# Tuning a nanobody against an HNH endonuclease

The starting design was a 118-residue nanobody set against a largely helical face of an HNH endonuclease from Weiservirinae. Every structure and binding outcome here was computed, and none came from an experiment.

Target sequence: MARRNLAAEQRNRLIHEAIIEHRAGGRCECDGLCGKQHDAGRCPNKQGHEALDGRRLVVSLMVLQLDEHQGEVDTNLAALCQGCVSRRRARMAALAAEADERRSVEAQHEPLFELTP

Starting nanobody: EVQLVESGGGLVQPGRSLTLSCAASGFIVSDNYLGWYRQAPGKQRELVAAIVEELTIYADSVKGRFTISRDNAKNSIYLQMNSLRPEDTALYYCARGTVEPDFFEYVWGQGTQVTVSS

Predicted structure:
């Protein structure tokens, strides 16, 4: 069977293997990216092993872009376990919501409004 | 027939530079995942650098010293190796990677030896 248009799928799977298996050594690369303090400074979770972060699941690392402005480059990609991905996403969403709230407050400059309770 | 032919290996002193070449035939390098891997005596083969489209990936041990590049007109990839160290001594392979449903398939060259020694 001839292959048709597999380059993008092949690209992603090969890049993920290169980062997960070779660069990361099969271990989560989180060193605080998720906001949690890890023992010895780096998450201990390993691909294919039971997670050690309170979740009873088998670790499956995924490759995440850290900074939306840098795009898909080597230094902007991290292999993270499910727990660290979930925590980082929640942290980034919370920071974005706080920034929007601050901007909304700053846009309000009605003379009768008081910011202190 | 898919073939990969490495060249440019040799004996060099620490701190020197070397450029490896990989000439591909039977496929177009611009449409493929290609990489450089190396195997030192007594060690497992490891990734050195990979390129697909605009993305390059480097092993931590070579980052900042090695650069992978592609020349579509010559259907070739290269590995520029600067600031060579004795631990860079290995047999260097060019590889093309493809994805199968249940595994990754690699086509390898015969390799070119790089020896870094004072």
């Amino acid at each position: 069977m001839a292959r048709r248009n597999l380059a993008a799928e092949q690209r992603n799977r090969l890049i993920h293997e290169a980062i997960i298996e070779h660069r990361a050594g099969g271990r989560c690369e989180c060193d605080g990216l998720c906001g949690k303090q890890h023992d010895a400074g780096r998450c201990p979770n390993k691909q294919g092993h039971e997670a050690l972060d309170g979740r009873r699941l088998v670790v499956s690392l995924m490759v995440l872009q850290l900074d939306e402005h840098q795009g898909e480059v080597d230094t902007n990609l991290a292999a993270l376990c499910q727990g660290c991905v979930s925590r980082r996403r929640a942290r980034m969403a919370a920071l974005a919501a706080e920034a929007d709230e601050r901007r909304s407050v700053e846009a309000q400059h009605e003379p009768l409004f008081e910011l202190t309770p | 027939e898919v073939q990969l032919v490495e060249s440019g290996g040799g004996l060099v002193q620490p701190g020197r530079s070397l450029t490896l070449s990989c000439a591909a035939s039977g496929f177009i390098v611009s449409d493929n995942y290609l990489g450089w891997y190396r195997q030192a005596p007594g060690k497992q083969r490891e990734l050195v650098a990979a390129i697909v489209e605009e993305l390059t990936i480097y092993a931590d041990s070579v980052k900042g010293r090695f650069t992978i590049s592609r020349d579509n007109a010559k259907n070739s990839i290269y590995l520029q190796m600067n600031s060579l160290r004795p631990e860079d001594t290995a047999l260097y392979y060019c590889a093309r990677g493809t994805v199968e449903p249940d595994f990754f398939e690699y086509v390898w060259g015969q390799g070119t030896q790089v020896t870094v020694s004072s």

Residues are numbered sequentially along each chain, with no antibody scheme. The binder's CDR2 placed Val52, Leu55 and Ile57 around the target's Ile15, while its Tyr33 (CDR1), Val99 and Phe104 (CDR3) gathered on the target's Leu14. Beside this hydrophobic patch, salt bridges joined binder Glu53 to target Arg11 and binder Lys63 to target Asp74. Each round mutated the parent, meaning the best design so far.

## Round 1: threonine 56 to alanine

Thr56, in CDR2, only grazed the target's Asp74. With alanine there, predicted affinity improved, and the variant became the parent. Ala56 was just as peripheral, but binder Val52 now reached target Leu14, so the smaller side chain may have helped the loop settle.

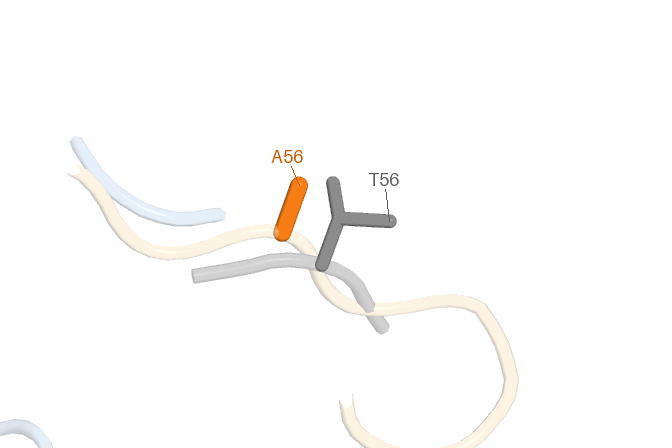
Threonine 56 to alanine, with the old side chain gray and the new one orange; target residues, blue in these close-ups, are too distant to appear here. Here and below, any dashes link polar atoms that lie close in one sampled model; the text counts only contacts that most of the models share.

## Round 2: alanine 56 to tyrosine, proline 101 to aspartate

Ala56 brushed the target's Asp74, and Pro101 in CDR3 brushed its Arg13. The double mutant was predicted to be a far looser binder than the parent. No reliable pose emerged. Added bulk in CDR2 or lost rigidity in CDR3 could have been responsible.

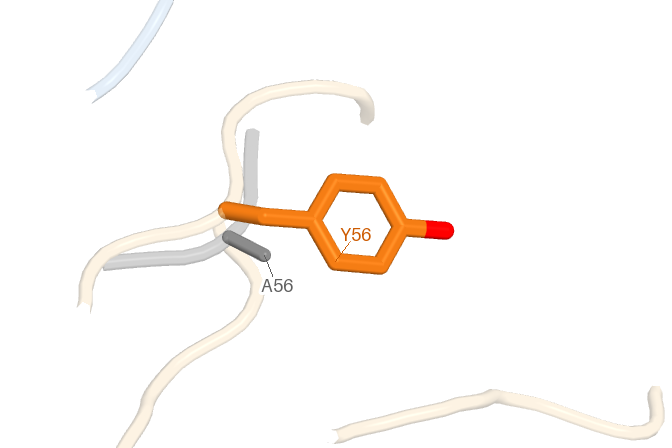
Alanine 56 to tyrosine, with no target residue near enough to draw.

## Round 3: alanine 50 to tryptophan, phenylalanine 104 to lysine

Ala50 in CDR2 lightly touched the target's Ala18, while Phe104 rested on its Leu14 and Glu17. These substitutions sharply reduced predicted affinity. The nanobody could not be placed with confidence, perhaps because tryptophan crowded the helix or because lysine put a charge against a hydrophobic surface.

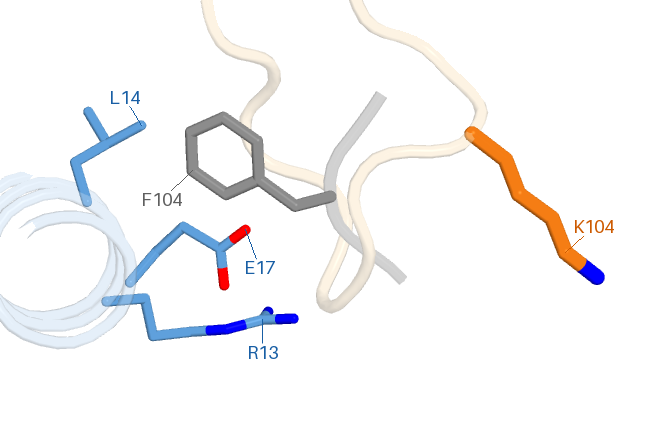
Phenylalanine 104 to lysine, with target Arg13, Leu14 and Glu17.

## Round 4: leucine 55 to phenylalanine

Leu55 nestled among the target's Ile15, Glu72, Val73 and Leu77. The phenylalanine variant was modelled as a much worse binder than the parent. It had no dependable pose. Both side chains are hydrophobic, which suggests that a flat ring fitted poorly where branched leucine had sat.

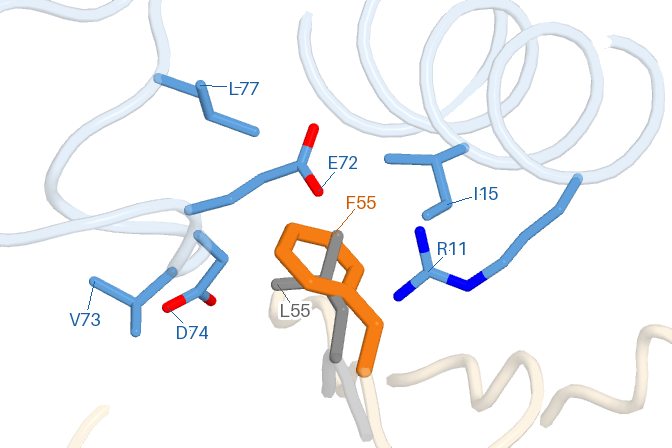
Leucine 55 to phenylalanine, near target Ile15, Glu72, Val73 and Leu77.

## Round 5: tyrosine 33 to glutamine

Tyr33 lay against the target's Leu14 and Ala18. All told, the glutamine variant was expected to bind far more weakly. Its placement was uncertain, but a polar amide is plausibly a poor cover for those nonpolar residues.

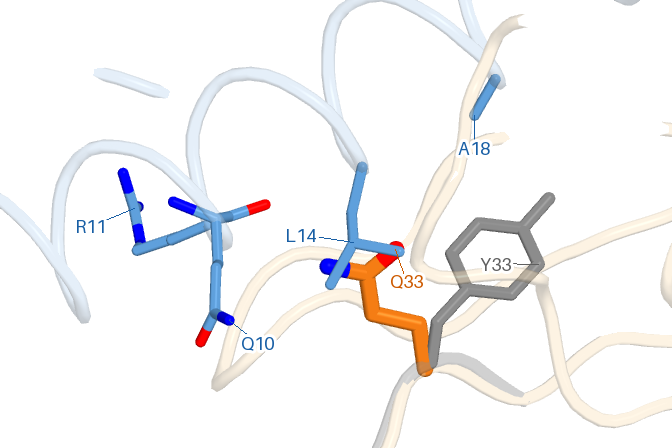
Tyrosine 33 to glutamine, with target Gln10, Arg11, Leu14 and Ala18.

## Round 6: leucine 55 to threonine

Leu55 linked the target's helical Ile15 with Glu72 and Val73 in a loop and Leu77 in a strand. With threonine, predicted affinity was severely compromised. No convincing pose was found. Shorter and more polar, threonine probably could not span that patch.

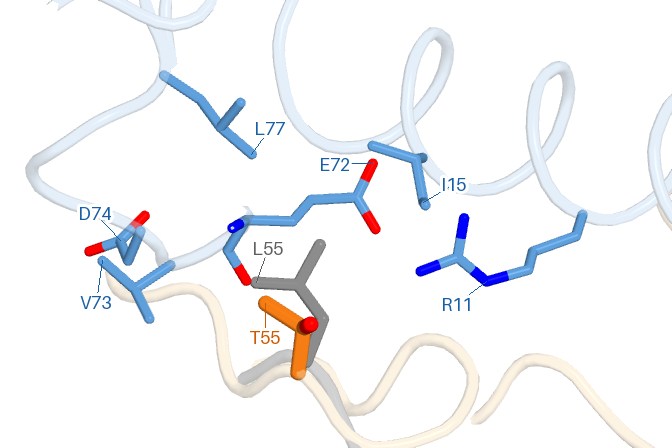
Leucine 55 to threonine, near target Ile15, Glu72, Val73 and Leu77.

## Round 7: valine 52 to isoleucine

Val52 sat on the target's Leu14 and Ile15. Isoleucine gave a tighter predicted binder than the parent and was carried forward. Ile52 touched the same residues, so its extra carbon may simply have filled the space more completely.

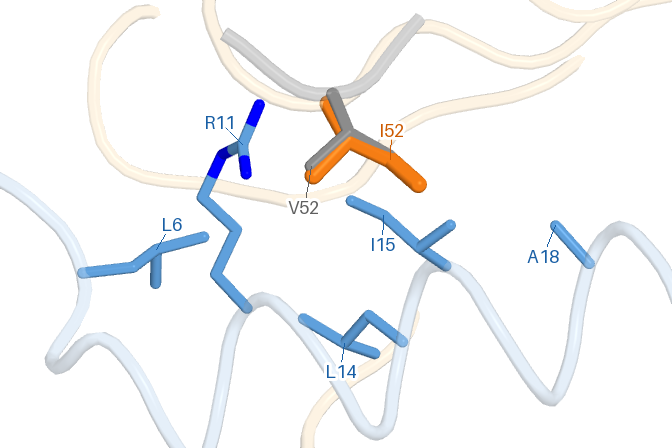
Valine 52 to isoleucine, near target Arg11, Leu14 and Ile15.

## Round 8: phenylalanine 104 to asparagine

In this parent, Phe104 covered the target's Arg13, Leu14 and Glu17. The asparagine substitution reduced computed affinity. Asn104 made no lasting contact, and binder Tyr33, Tyr37 and Val99 came away from target Ala18, His22 and Arg13, respectively. Losing a hydrophobic support seemed to loosen the wider interface.

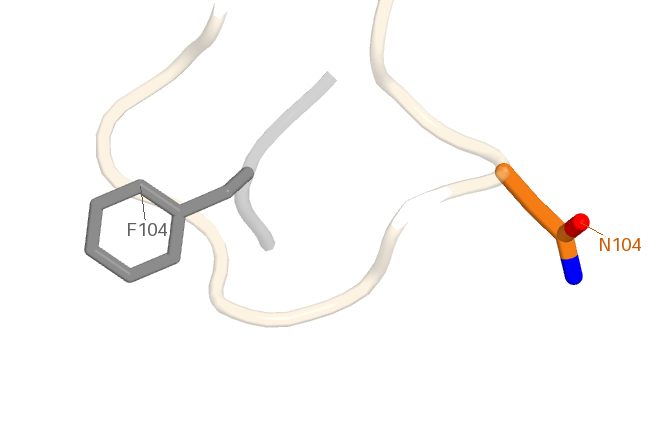
Phenylalanine 104 to asparagine, with no target residue drawn.

## Round 9: phenylalanine 104 to arginine

The same ring, lying across target Arg13, Leu14 and Glu17, was next exchanged for arginine. This variant was predicted to be a worse binder than the parent. Arg104 found no steady partner, despite the opposite charge on Glu17, and may have been repelled by Arg13. Binder Tyr33 and Tyr37 lost the same packing as before, and Glu100 lost its backbone hydrogen bond to target Arg13.

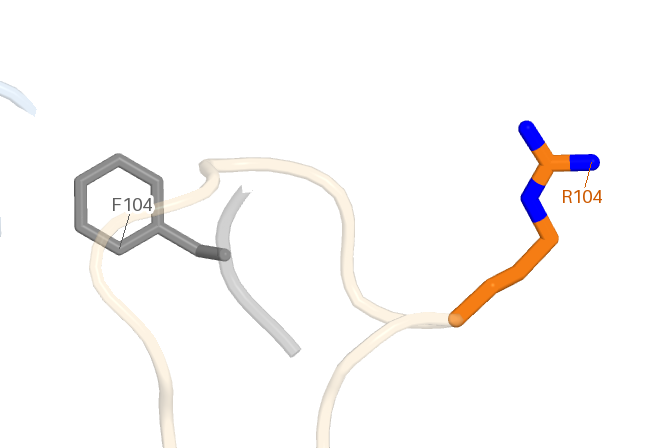
Phenylalanine 104 to arginine, with no target residue drawn.

## Round 10: isoleucine 52 to tryptophan, threonine 98 to valine

Ile52 pressed on the target's Leu14 and Ile15, whereas Thr98 in CDR3 had no consistent contact. Overall, the variant was computed to bind much more weakly. It lacked a trustworthy pose. An oversized tryptophan is the likelier cause, though neither mutation was tested alone.

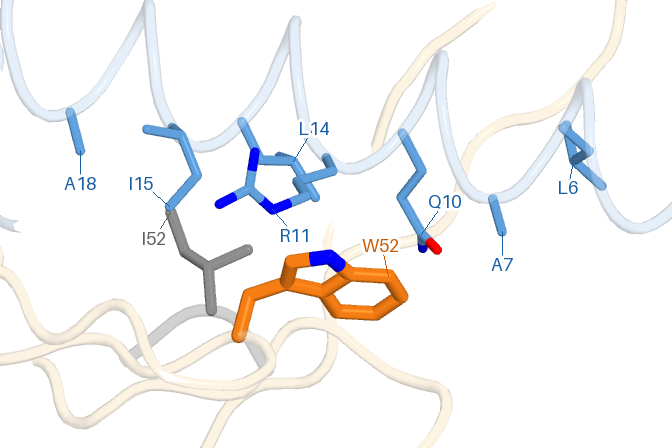
Isoleucine 52 to tryptophan, near target Arg11, Leu14, Ile15 and Ala18.

## Round 11: aspartate 31 to glutamate, leucine 55 to glycine

Asp31 in CDR1 had no regular partner, while Leu55 met the target's Ile15, Val73 and Leu77. Predicted affinity for the pair fell steeply, and no clear pose remained. Removing leucine's side chain would fit the other losses at position 55, although Glu31 may have contributed.

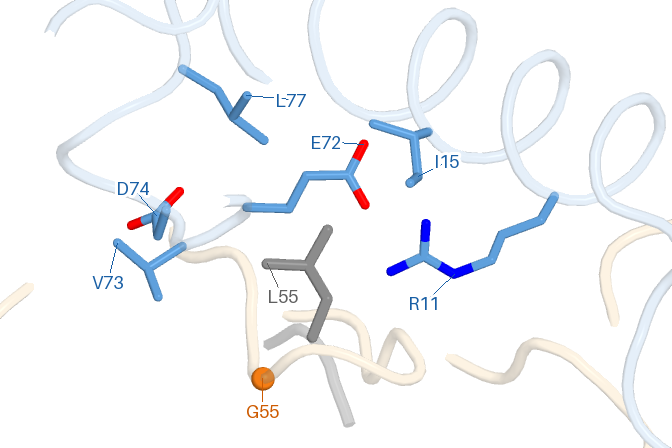
Leucine 55 to glycine, near target Ile15, Val73 and Leu77.

## Round 12: glutamate 53 to alanine, phenylalanine 104 to tryptophan

Glu53 in CDR2 leaned on the target's Arg11 and formed a salt bridge with it, while Phe104 contacted target Arg13, Leu14 and Glu17. The resulting binder was predicted to be far looser than the parent. Its position was unresolved, leaving the missing charge, the larger ring or both as explanations.

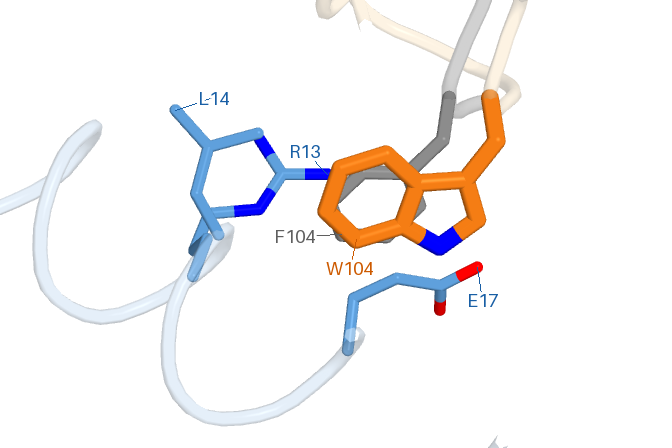
Phenylalanine 104 to tryptophan, with target Arg13, Leu14 and Glu17.

## Round 13: alanine 56 to threonine

Ala56 still only skimmed the target's Asp74. Restoring threonine lowered modelled affinity, in agreement with round 1. Thr56 also skimmed Asp74, and binder Ile52 gained contact with target Arg11. However, binder Ile57 left target Arg23, and binder Tyr106 lost its hydrogen bonds to target Glu17 and His22. Position 56 apparently acted indirectly, through how the nanobody sat.

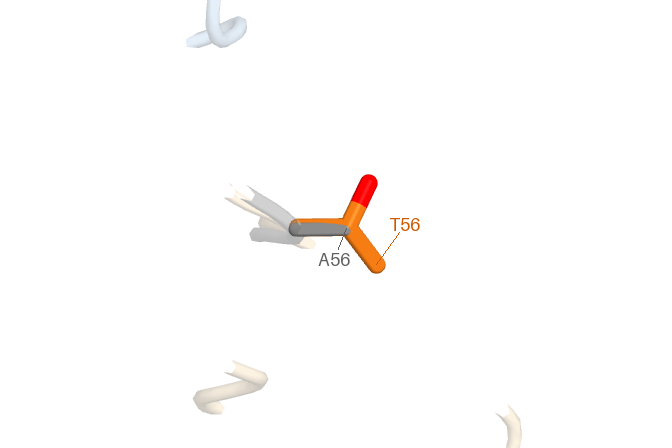
Alanine 56 to threonine, with no target residue near enough to draw.

## Round 14: phenylalanine 104 to isoleucine

Phe104 still lay over the target's Arg13, Leu14 and Glu17. The isoleucine variant was a better predicted binder and became the parent. Ile104 kept Leu14 and Glu17 but gave up Arg13, so the contacts alone did not explain the gain. A compact hydrophobic side chain may fit this spot more comfortably than a ring.

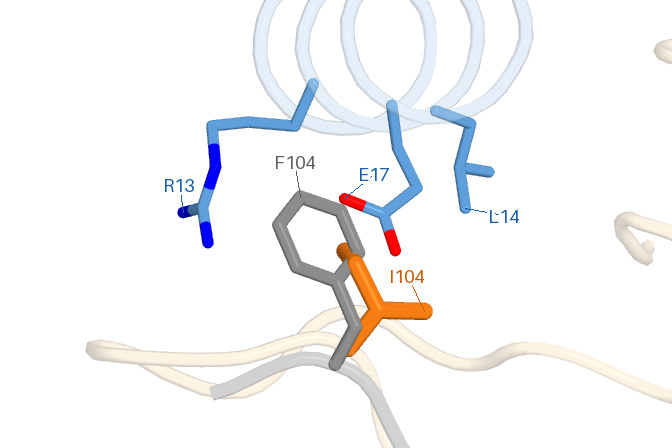
Phenylalanine 104 to isoleucine, with target Arg13, Leu14 and Glu17.

## Round 15: tyrosine 33 to methionine, valine 99 to alanine

Tyr33 touched the target's Leu14 and Ala18, and Val99 its Gln10, Arg13 and Leu14. All told, the variant was predicted to bind more strongly, and both mutations were kept. Met33 retained only Leu14, while Ala99 retained Gln10 and Leu14. These reduced contacts offered no obvious reason, and neither mutation can take sole credit. Unlike glutamine, methionine presumably preserved a nonpolar cover for Leu14.

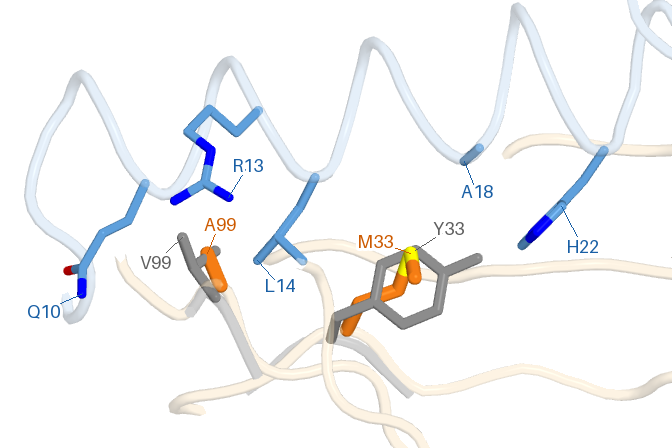
Valine 99 to alanine and tyrosine 33 to methionine, with target Gln10, Arg13, Leu14, Ala18 and His22.

## Round 16: tyrosine 106 to serine

Tyr106 in CDR3 hydrogen-bonded to the target's Glu17 and His22 and rested against the latter. With serine, expected affinity was badly compromised. Ser106 held no stable contact, probably because its hydroxyl could not reach as far. Binder Ala99 and Ile104 also slipped off target Gln10 and Leu14, respectively, and Glu100 lost its backbone hydrogen bond to target Arg13.

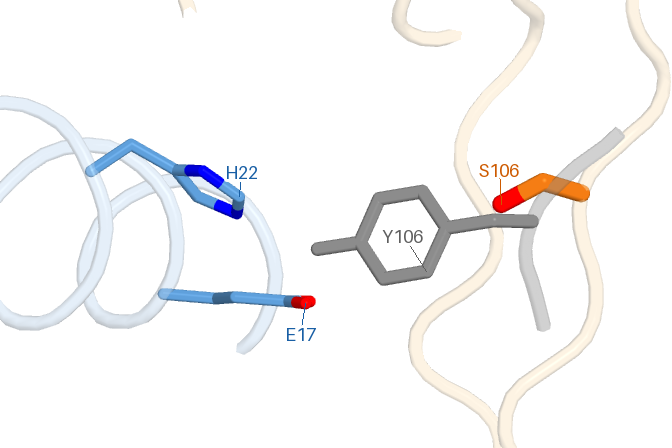
Tyrosine 106 to serine, with target Glu17 and His22.

## Round 17: phenylalanine 103 to aspartate

Phe103 in CDR3 made a backbone hydrogen bond to the target's Arg13. The aspartate variant was predicted to bind about as tightly as the parent, which stayed in place. Asp103 kept the bond, suggesting that the side chain mattered little.

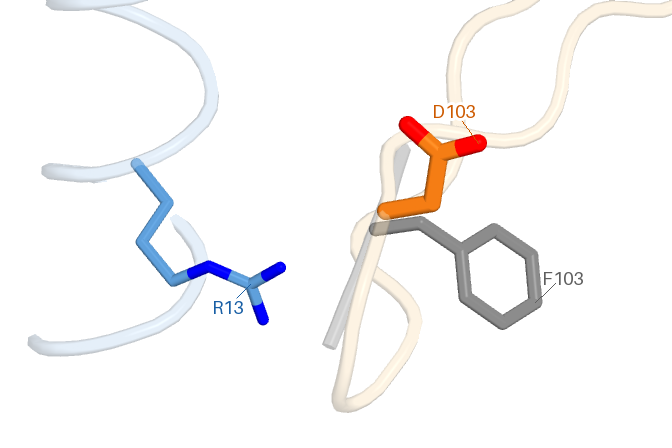
Phenylalanine 103 to aspartate, with target Arg13.

## The final design

The best design came from round 15 and carried Met33, Ile52, Ala56, Ala99 and Ile104. It was predicted to bind far better than the start, with moderate confidence in the modelled interface.

Final nanobody: EVQLVESGGGLVQPGRSLTLSCAASGFIVSDNMLGWYRQAPGKQRELVAAIIEELAIYADSVKGRFTISRDNAKNSIYLQMNSLRPEDTALYYCARGTAEPDFIEYVWGQGTQVTVSS

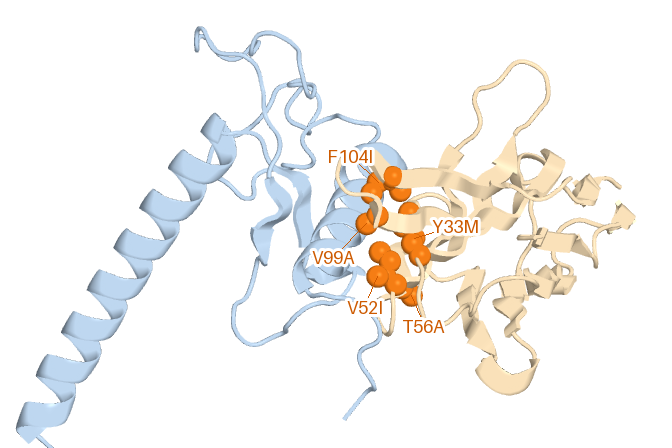
The final complex, with the target pale blue, the binder pale orange and side chains that differ from the start as orange spheres.

## What this target wants

The predictions favored medium-sized hydrophobic side chains around the target's Leu14 and Ile15: isoleucine at binder positions 52 and 104, and leucine at 55. They also preferred alanine at 56, and Met33 with Ala99 as a pair. Binder Tyr106 appeared to need its full reach to engage target Glu17 and His22. The salt bridge from binder Glu53 to target Arg11 persisted, though its value was never isolated, while position 103 tolerated aspartate.

The predictions disfavored glutamine at 33, polar or charged residues at 104, serine at 106, and either a ring or a short side chain at 55. Tryptophan at 50, 52 or 104 and tyrosine at 56 also accompanied large predicted losses, but always alongside another mutation, so the case against bulk at those positions is less certain.